The starting design is a 74-residue minibinder that lays two helices against a globin domain-containing protein from Diploscapter pachys. The structures and binding effects described here are all computed, not measured.

Target sequence: MVSSVKIEWFVFSEEEKNLLRESWKMINTEKKAIGCGIYEMIFMQCPEIRRLFPKLILKGGKIDKKATEFSFQALRFVQVIETAIFSLDGLHSIDSILDNLGRRHGKLELNNKFRAYYWSTFLESSICIIRKELTQLRNYNDEKVDQLVMLYRELLRGIVSKIKASLMKYAANF

Starting binder sequence: KKNKKRFKWLLLLLKSDLEEFIEDVEDFLEEWQNGQLTEKEAEESQKWLIKKFKKLIKEAKIIKELAKKIEKEK

Computed backbone of the complex, before any changes:
């Protein structure tokens, strides 16, 4: 019954908050590309997740990367990350946004089973793409990239955990 | 110095990845124990868990090699 445990936000120091803000400024010019890369990685790692996005499936089973819906889903997820970074001084302020996202996904689970490990795939794929973007920046050495990846992982863990908790709470009502 | 700081961050990342892996295993066992999985769904979870375990081994090997470099620096 791990899903019933309330998850608290990681407490970032002022230096850590600034590292996240500064690095995000450097990579966020490519928000759409980051989001699309994350979703492509998710589908490559776990093809079964495609069933949650039937509007993205072409004849023959391939993902329609040119569809407006694909771009919309990709950008929306990155915008949640961005909103969290803009709210680092008060992360609880975004709890309602995350709760709403979880509730909407809970309604979908009645028809399309959302497996628990899918959340780990979202987390891992996001980290993989963010690491790639950070590694391409000339001003960060390997140690700094590892530090930043750890910070982004803690932020993303909080985001994903709160969405997951809300989804499970909402689905349990039925 | 630089290798020691990187070692710290990689250990923290490995710890975080292990915590996620344990949670994924617990979730799978709960689903299986409650009869909630078809044979196909169990296979999907098993394939994912094996893939993640292989990634954890790779992470551990990187940390091991870095530890060897740090020891040679003494």
């Amino acid at each position: 019954m791990v899903s019933s445990v309330k998850i608290e936000w990681f407490v970032f120091s002022e230096e850590e908050k600034n590292l996240l803000r500064e690095s995000w400024k450097m990579i966020n010019t490519e928000k759409k590309a980051i989001g699309c890369g994350i979703y492509e990685m998710i589908f490559m790692q776990c093809p079964e997740i495609r069933r949650l996005f039937p509007k993205l499936i072409l004849k023959g089973g391939k993902i329609d990367k040119k569809a407006t819906e694909f771009s919309f889903q990709a950008l929306r997820f990155v915008q949640v990350i961005e909103t969290a970074i803009f709210s680092l001084d008060g992360l609880h302020s975004i709890d309602s946004i995350l709760d709403n996202l979880g509730r909407r996904h809970g309604k979908l689970e009645l028809n399309n089973k959302f497996r628990a490990y899918y959340w780990s795939t979202f987390l891992e794929s996001s980290i993989c793409i963010i690491r790639k973007e950070l590694t391409q920046l000339r001003n960060y050495n390997d140690e700094k990239v590892d530090q930043l990846v750890m910070l982004y992982r803690e932020l993303l863990r909080g985001i994903v955990s709160k969405i997951k908790a809300s989804l499970m709470k909402y689905a349990a009502n039925f | 110095k630089k290798n020691k700081k990187r070692f710290k961050w990689l250990l923290l990342l490995l710890k975080s990845d292990l915590e996620e892996f344990i949670e994924d295993v617990e979730d799978f066992l709960e689903e299986w124990q409650n009869g909630q999985l078809t044979e196909k769904e169990a296979e999907e979870s098993q394939k994912w868990l094996i893939k993640k375990f292989k990634k954890l081994i790779k992470e551990a090997k990187i940390i091991k090699e870095l530890a060897k470099k740090i020891e040679k620096e003494k």

The binder's first helix runs from an acidic target patch (Asp142, Glu143, Asp146), across the target's nonpolar Val149 and Met150, to its basic Arg153, Arg157 and Lys164. The second helix places the binder's Trp48 against the target's Tyr117 and Ser120, flanked by polar contacts. Each variant is built on, and compared with, the best design so far, called the incumbent. All substitutions are in the binder.

The model suggests that variant 1, with Leu18 to Ile, Glu20 to Asp, Gln36 to Glu and Ser45 to Thr, leaves affinity about where it was. The shorter Asp20 gives up the target's Ser120 and Leu123 but forms salt bridges with both Arg153 and Arg157. Thr45 adds contact with the target's Tyr117, Glu36 keeps a backbone hydrogen bond, and position 18 stays off the interface. The starting design remains the incumbent.

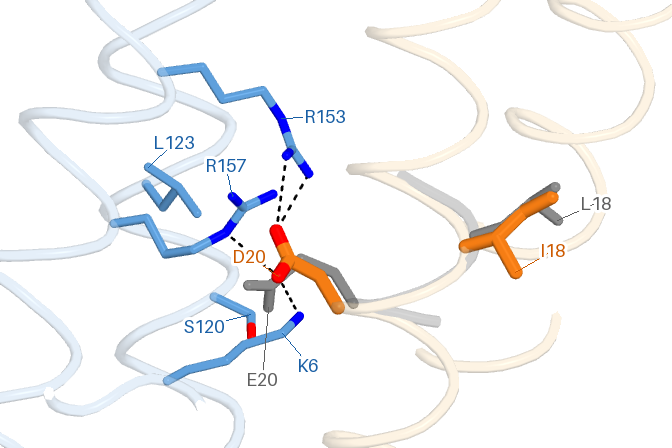
Glu20 to Asp and Leu18 to Ile are shown with target Ser120, Leu123, Arg153 and Arg157, with old side chains gray, new ones orange and target residues blue. These views use one predicted model apiece and draw its polar contacts as dashes; the description keeps to bonds found in a majority of the models.

Relative to the incumbent, variant 2, with Leu13 to Tyr and Asp17 to Leu, is predicted to bind better. In the middle of the first helix, Tyr13 retains the target's Met150 and exchanges Val149 for Arg153, a side chain that aromatic rings often accommodate well. Leu17 forfeits a salt bridge to that arginine and only grazes the target, so the new ring may outweigh the lost charge pair. Both substitutions are carried forward.

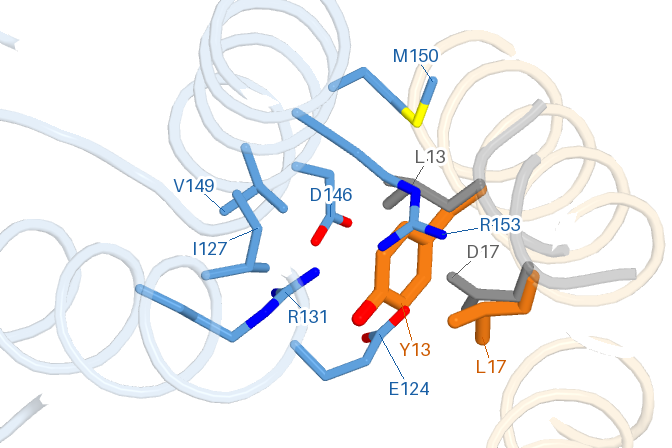
Leu13 to Tyr and Asp17 to Leu are shown with target Glu124, Val149, Met150 and Arg153.

Variant 3 introduces Tyr13 to His and Lys55 to Leu, which together are expected to help binding. His13 keeps a ring against the target's Met150 and Arg153, recovers Val149 and adds a hydrogen bond to Arg153. Leu55 brushes the target's Glu124, replacing a lysine that no longer has a lasting partner. The richer contacts at position 13 are a plausible cause, and this variant becomes the incumbent.

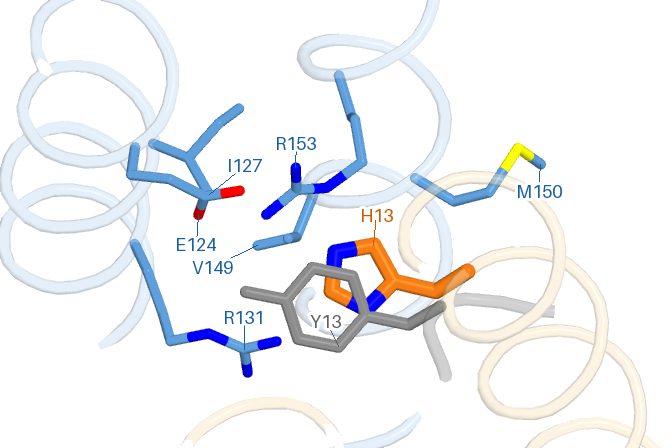
Tyr13 to His is shown with target Val149, Met150 and Arg153.

For variant 4, Trp9 to Tyr with Lys51 to Arg, the predicted effect is roughly neutral. Tyr9 still covers the target's Glu143, Asp146 and Gln147, but loses Met150 and moves its hydrogen bond from Glu143 to Gln147. The binder's Arg51 preserves the hydrogen bond to the backbone of target Gln45. These conservative exchanges appear to do similar jobs, and neither is adopted here.

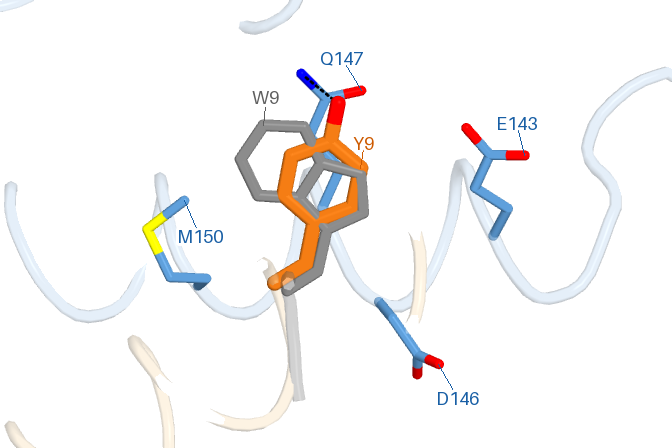
Trp9 to Tyr is shown with target Glu143, Asp146, Gln147 and Met150.

Modelling indicates that variant 5, with Glu19 to Asp and Glu44 to Pro, lowers affinity. Asp19 seems too short to sustain the salt bridge with the target's Arg157. Pro44 touches the target's Tyr117 but drops a salt bridge with Arg115, and proline, lacking a backbone NH, may also strain the second helix. The incumbent stands.

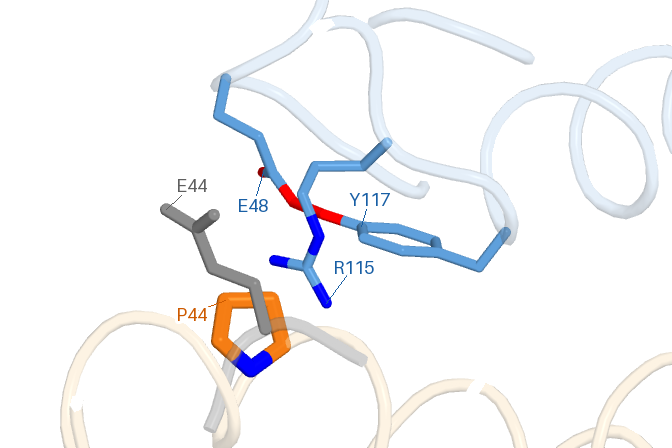
Glu44 to Pro is shown with target Glu48, Arg115 and Tyr117.

Against the incumbent, variant 6, with Trp48 to Ile and Lys51 to Glu, is predicted to bind far worse. The binder's Trp48 spans the target's Cys46, Tyr117, Ser120, Thr121 and Glu124 and hydrogen-bonds to Ser120, whereas isoleucine reaches only Cys46 and Tyr117. Glu51 loses the hydrogen bonds to target Gln45. Both changes plausibly loosen the second helix's hold, and both are discarded.

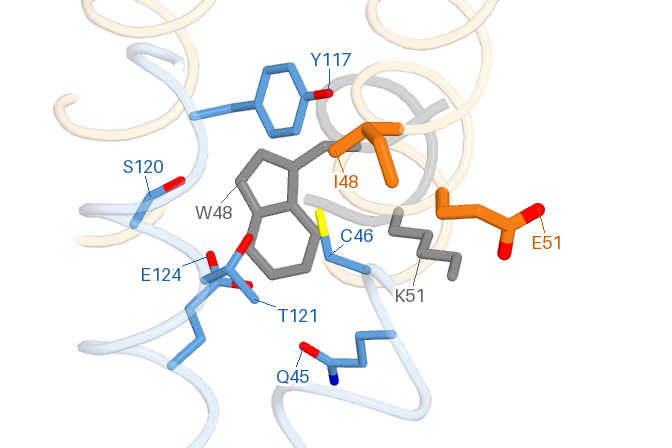
Trp48 to Ile and Lys51 to Glu are shown with target Gln45, Cys46, Tyr117, Ser120, Thr121 and Glu124.

Variant 7 carries Lys5 to Leu and Arg6 to Met, a pair expected to hurt binding. Leu5 leaves the target's Glu143, Met6 cannot form the salt bridge with Asp146, and the binder's nearby Trp9 loses both of those acids. Removing two positive charges opposite an acidic patch probably accounts for the decline. The incumbent is retained.

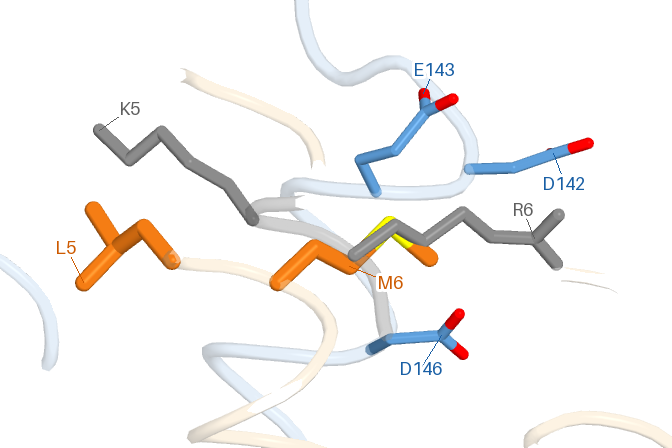
Arg6 to Met and Lys5 to Leu are shown with target Asp142, Glu143 and Asp146.

The computed verdict on variant 8, Lys2 to Gln with Glu44 to Leu, is about neutral. Gln2 rests against the target's Glu143, which the lysine only skims. Leu44 loses the salt bridge to target Arg115 but also removes a negative charge close to target Glu48, and the two effects may cancel. The incumbent is unchanged.

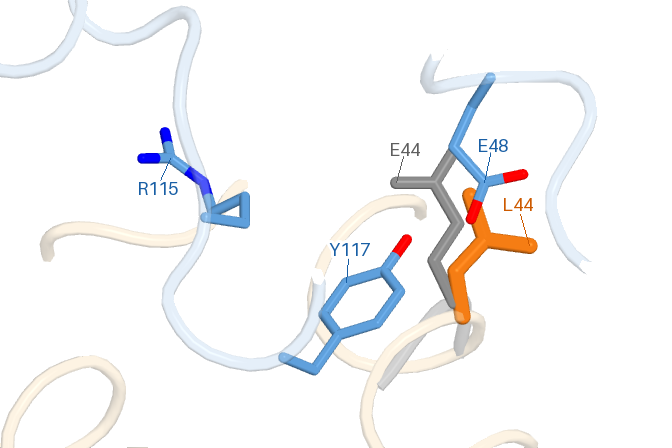
Glu44 to Leu is shown with target Glu48, Arg115 and Tyr117.

The model suggests that variant 9, with Trp9 to Tyr, Leu10 to Asn, His13 to Tyr and Glu20 to Asp, raises affinity. Tyr9 hydrogen-bonds to the target's Gln147, and Asn10 turns a nonpolar contact with Asp146 into a hydrogen bond. Tyr13 trades the target's Met150 for Ile127 while keeping Val149 and the hydrogen bond to Arg153, and Asp20 holds both arginine salt bridges. Because Tyr9 and Asp20 also occur in neutral variants, the gain may depend on the other two or on the combination. All four enter the incumbent.

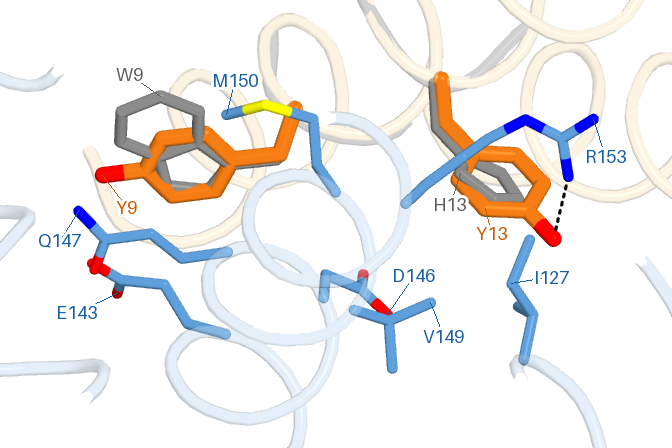
Trp9 to Tyr and His13 to Tyr are shown with target Ile127, Asp146, Gln147, Val149, Met150 and Arg153.

Compared with this incumbent, variant 10, with Gln36 to Glu and Trp48 to Thr, is predicted to bind worse. Of the tryptophan's broad footprint on the target, Thr48 retains only Tyr117. Position 36, in the binder's loop, has little contact to lose and tolerates glutamate in variant 1, so the smaller side chain at 48 is the likelier cause. Neither change is kept.

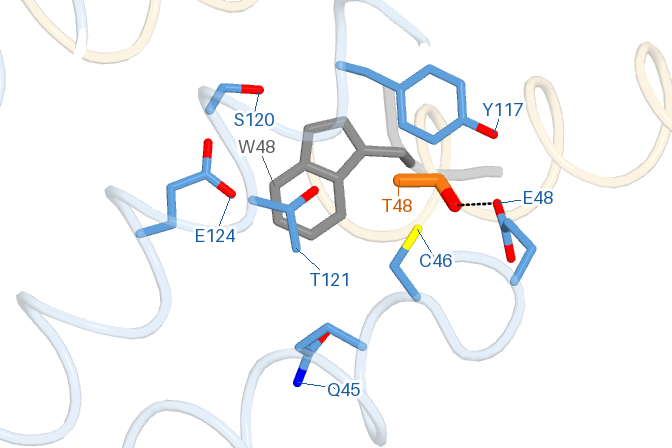
Trp48 to Thr is shown with target Cys46, Tyr117, Ser120, Thr121 and Glu124.

Variant 11 combines Tyr9 to Met and Lys52 to Met, and is expected to weaken binding. Met9 touches only the target's Gln147 and no longer hydrogen-bonds to it. Met52 loses a salt bridge to the target's Glu124 and a hydrogen bond to Ser120. Nonpolar side chains appear to serve these polar surroundings poorly, and the incumbent stays.

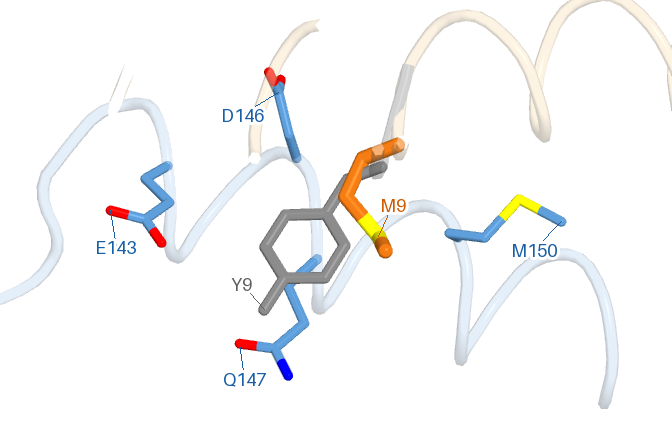
Tyr9 to Met is shown with target Glu143, Asp146, Gln147 and Met150.

For variant 12, Arg6 to Glu with Asn10 to Gln, the prediction is unfavorable. Glu6 replaces salt bridges to the target's Asp142 and Asp146 with a negative charge beside Glu143 and Asp146. Since Gln10 preserves the hydrogen bond to Asp146, the charge reversal is the more probable explanation. The pair is set aside.

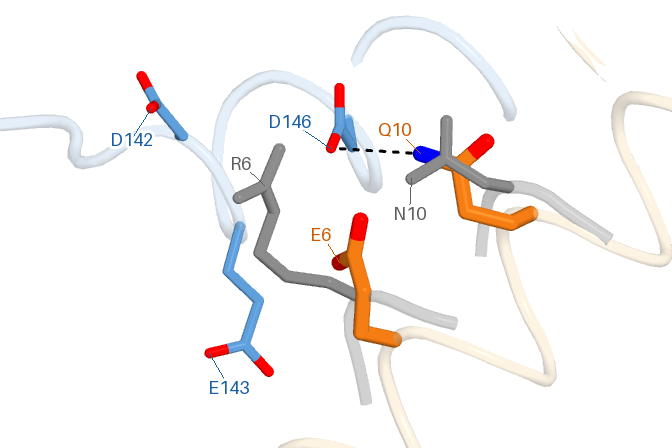
Arg6 to Glu and Asn10 to Gln are shown with target Asp142, Glu143 and Asp146.

Modelling indicates that variant 13, with Arg6 to Lys, Ser16 to Tyr, Glu31 to Asp and Trp48 to Leu, leaves affinity far lower. The binder cannot be placed reliably, so no new contacts are available to explain the result. In the incumbent, these positions engage the target's acidic patch, Glu154, Arg115 and the surface around Tyr117, respectively. None can be singled out, and the variant is dropped.

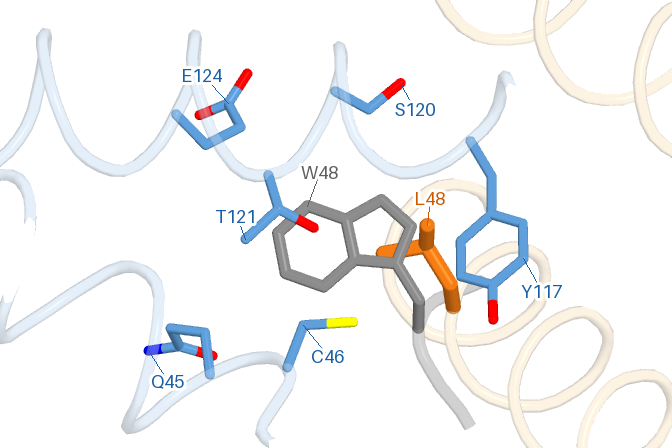
Trp48 to Leu is shown with target Cys46, Tyr117, Ser120, Thr121 and Glu124.

Relative to the incumbent, variant 14, with Glu23 to Asp and Glu44 to Tyr, is predicted to bind worse. Asp23 loses the salt bridge to the target's Lys164, probably for lack of reach. Tyr44 gains the target's Tyr117, but its position's salt bridge to Arg115 disappears, as do hydrogen bonds to that residue from the binder's Glu41 and Ser45. The incumbent holds.

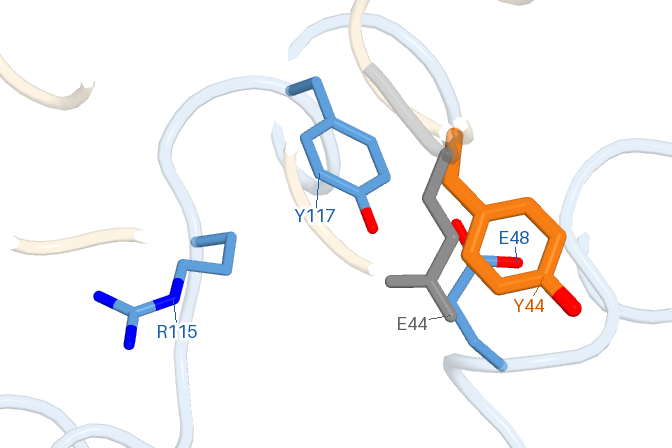
Glu44 to Tyr is shown with target Glu48, Arg115 and Tyr117.

Variant 15 brings together Arg6 to Ile, Asn10 to Asp, Glu19 to Tyr and Glu23 to Asp, which are expected to hurt binding severely. Salt bridges vanish from position 6 to the target's Asp142 and Asp146, from 19 to Arg157 and from 23 to Lys164. Asp10 also sets a like charge beside the target's Asp146. The loss of charge complementarity along the first helix is the likely cause, and nothing is carried forward.

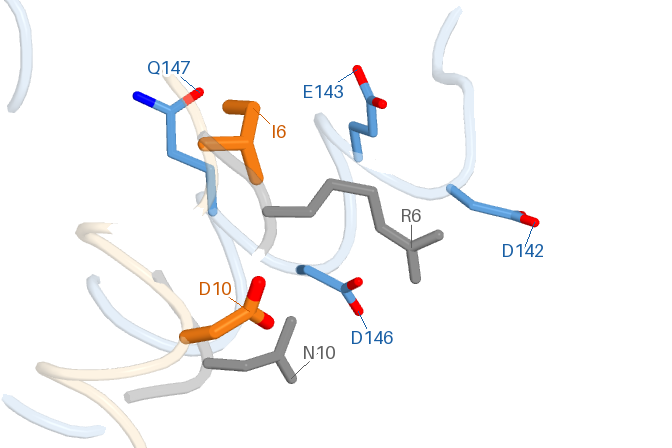
Arg6 to Ile and Asn10 to Asp are shown with target Asp142, Glu143, Asp146 and Gln147.

The computed verdict on variant 16, Leu37 to Tyr with Glu44 to Arg, is unfavorable. Tyr37, in the binder's loop, settles against the target's Arg115, and Arg44 forms a salt bridge with target Glu48. However, Arg115 loses its salt bridges from binder positions 31 and 44, which may outweigh the new contacts. The incumbent is kept.

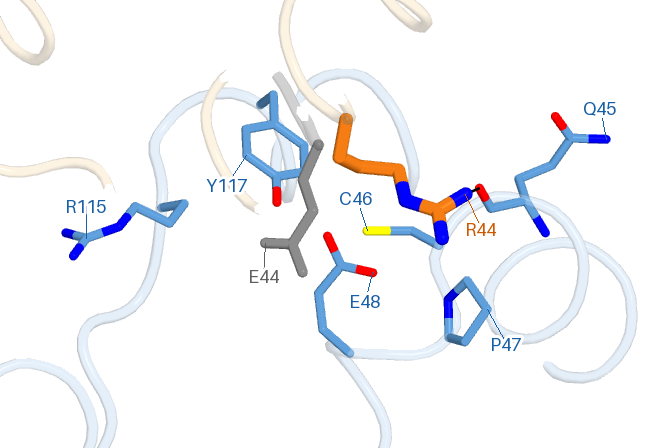
Glu44 to Arg is shown with target Glu48, Arg115 and Tyr117.

The model suggests that variant 17, with Lys2 to Glu, Glu31 to Arg, Ser45 to Thr and Trp48 to Phe, lowers affinity. Glu2 and Arg31 face like charges on the target, Glu143 and Arg115 respectively. Phe48 keeps the target's Tyr117 and Ser120 but covers less surface and offers no side-chain hydrogen bond, while Thr45 maintains its bond to Arg115. Repulsion and reduced packing may both contribute, and the variant is not adopted.

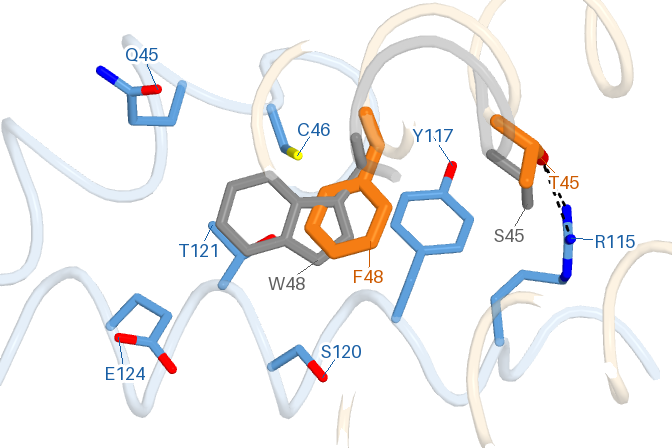
Trp48 to Phe and Ser45 to Thr are shown with target Cys46, Arg115, Tyr117, Ser120, Thr121 and Glu124.

The best design overall is variant 9, which has a confidently modelled interface and is predicted to bind far better than the starting design. Its net substitutions are Trp9 to Tyr, Leu10 to Asn, Leu13 to Tyr, Asp17 to Leu, Glu20 to Asp and Lys55 to Leu.

Final binder sequence: KKNKKRFKYNLLYLKSLLEDFIEDVEDFLEEWQNGQLTEKEAEESQKWLIKKFKLLIKEAKIIKELAKKIEKEK

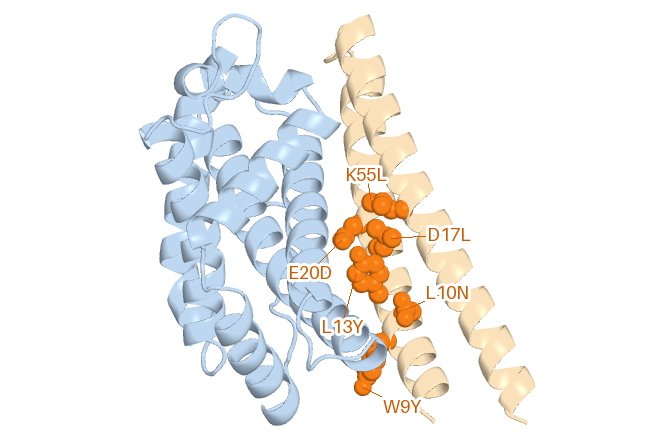
The whole final complex is shown with the target pale blue, the binder pale orange and side chains that differ from the start as orange spheres.

Every variant changes several residues, so preferences at single positions are inferences. Along the binder's first helix, the predictions favor arginine at 6 and a neutral hydrogen-bond donor at 10, facing the target's Asp142 and Asp146. They favor polar aromatic rings at 9, beside the target's Gln147, and at 13, against its Val149 and Arg153, with leucine accepted at 17. Acidic binder residues suit the target's Arg153, Arg157, Lys164 and Arg115: aspartate or glutamate serves at 20, while the longer glutamate appears preferable at 19, 23 and 31.

On the second helix, the predictions favor tryptophan at 48, where every variant with a smaller residue fares worse, together with a basic residue at 51 for the target's Gln45 and lysine at 52 for its Glu124. Position 44 accepts glutamate or leucine, whereas variants with proline, tyrosine or arginine there fall behind. The changes the predictions most consistently disfavor are shrinking the binder's Trp48, replacing its Arg6, shortening the glutamates that reach the target's basic residues, and placing new negative charges against the target's acidic patch.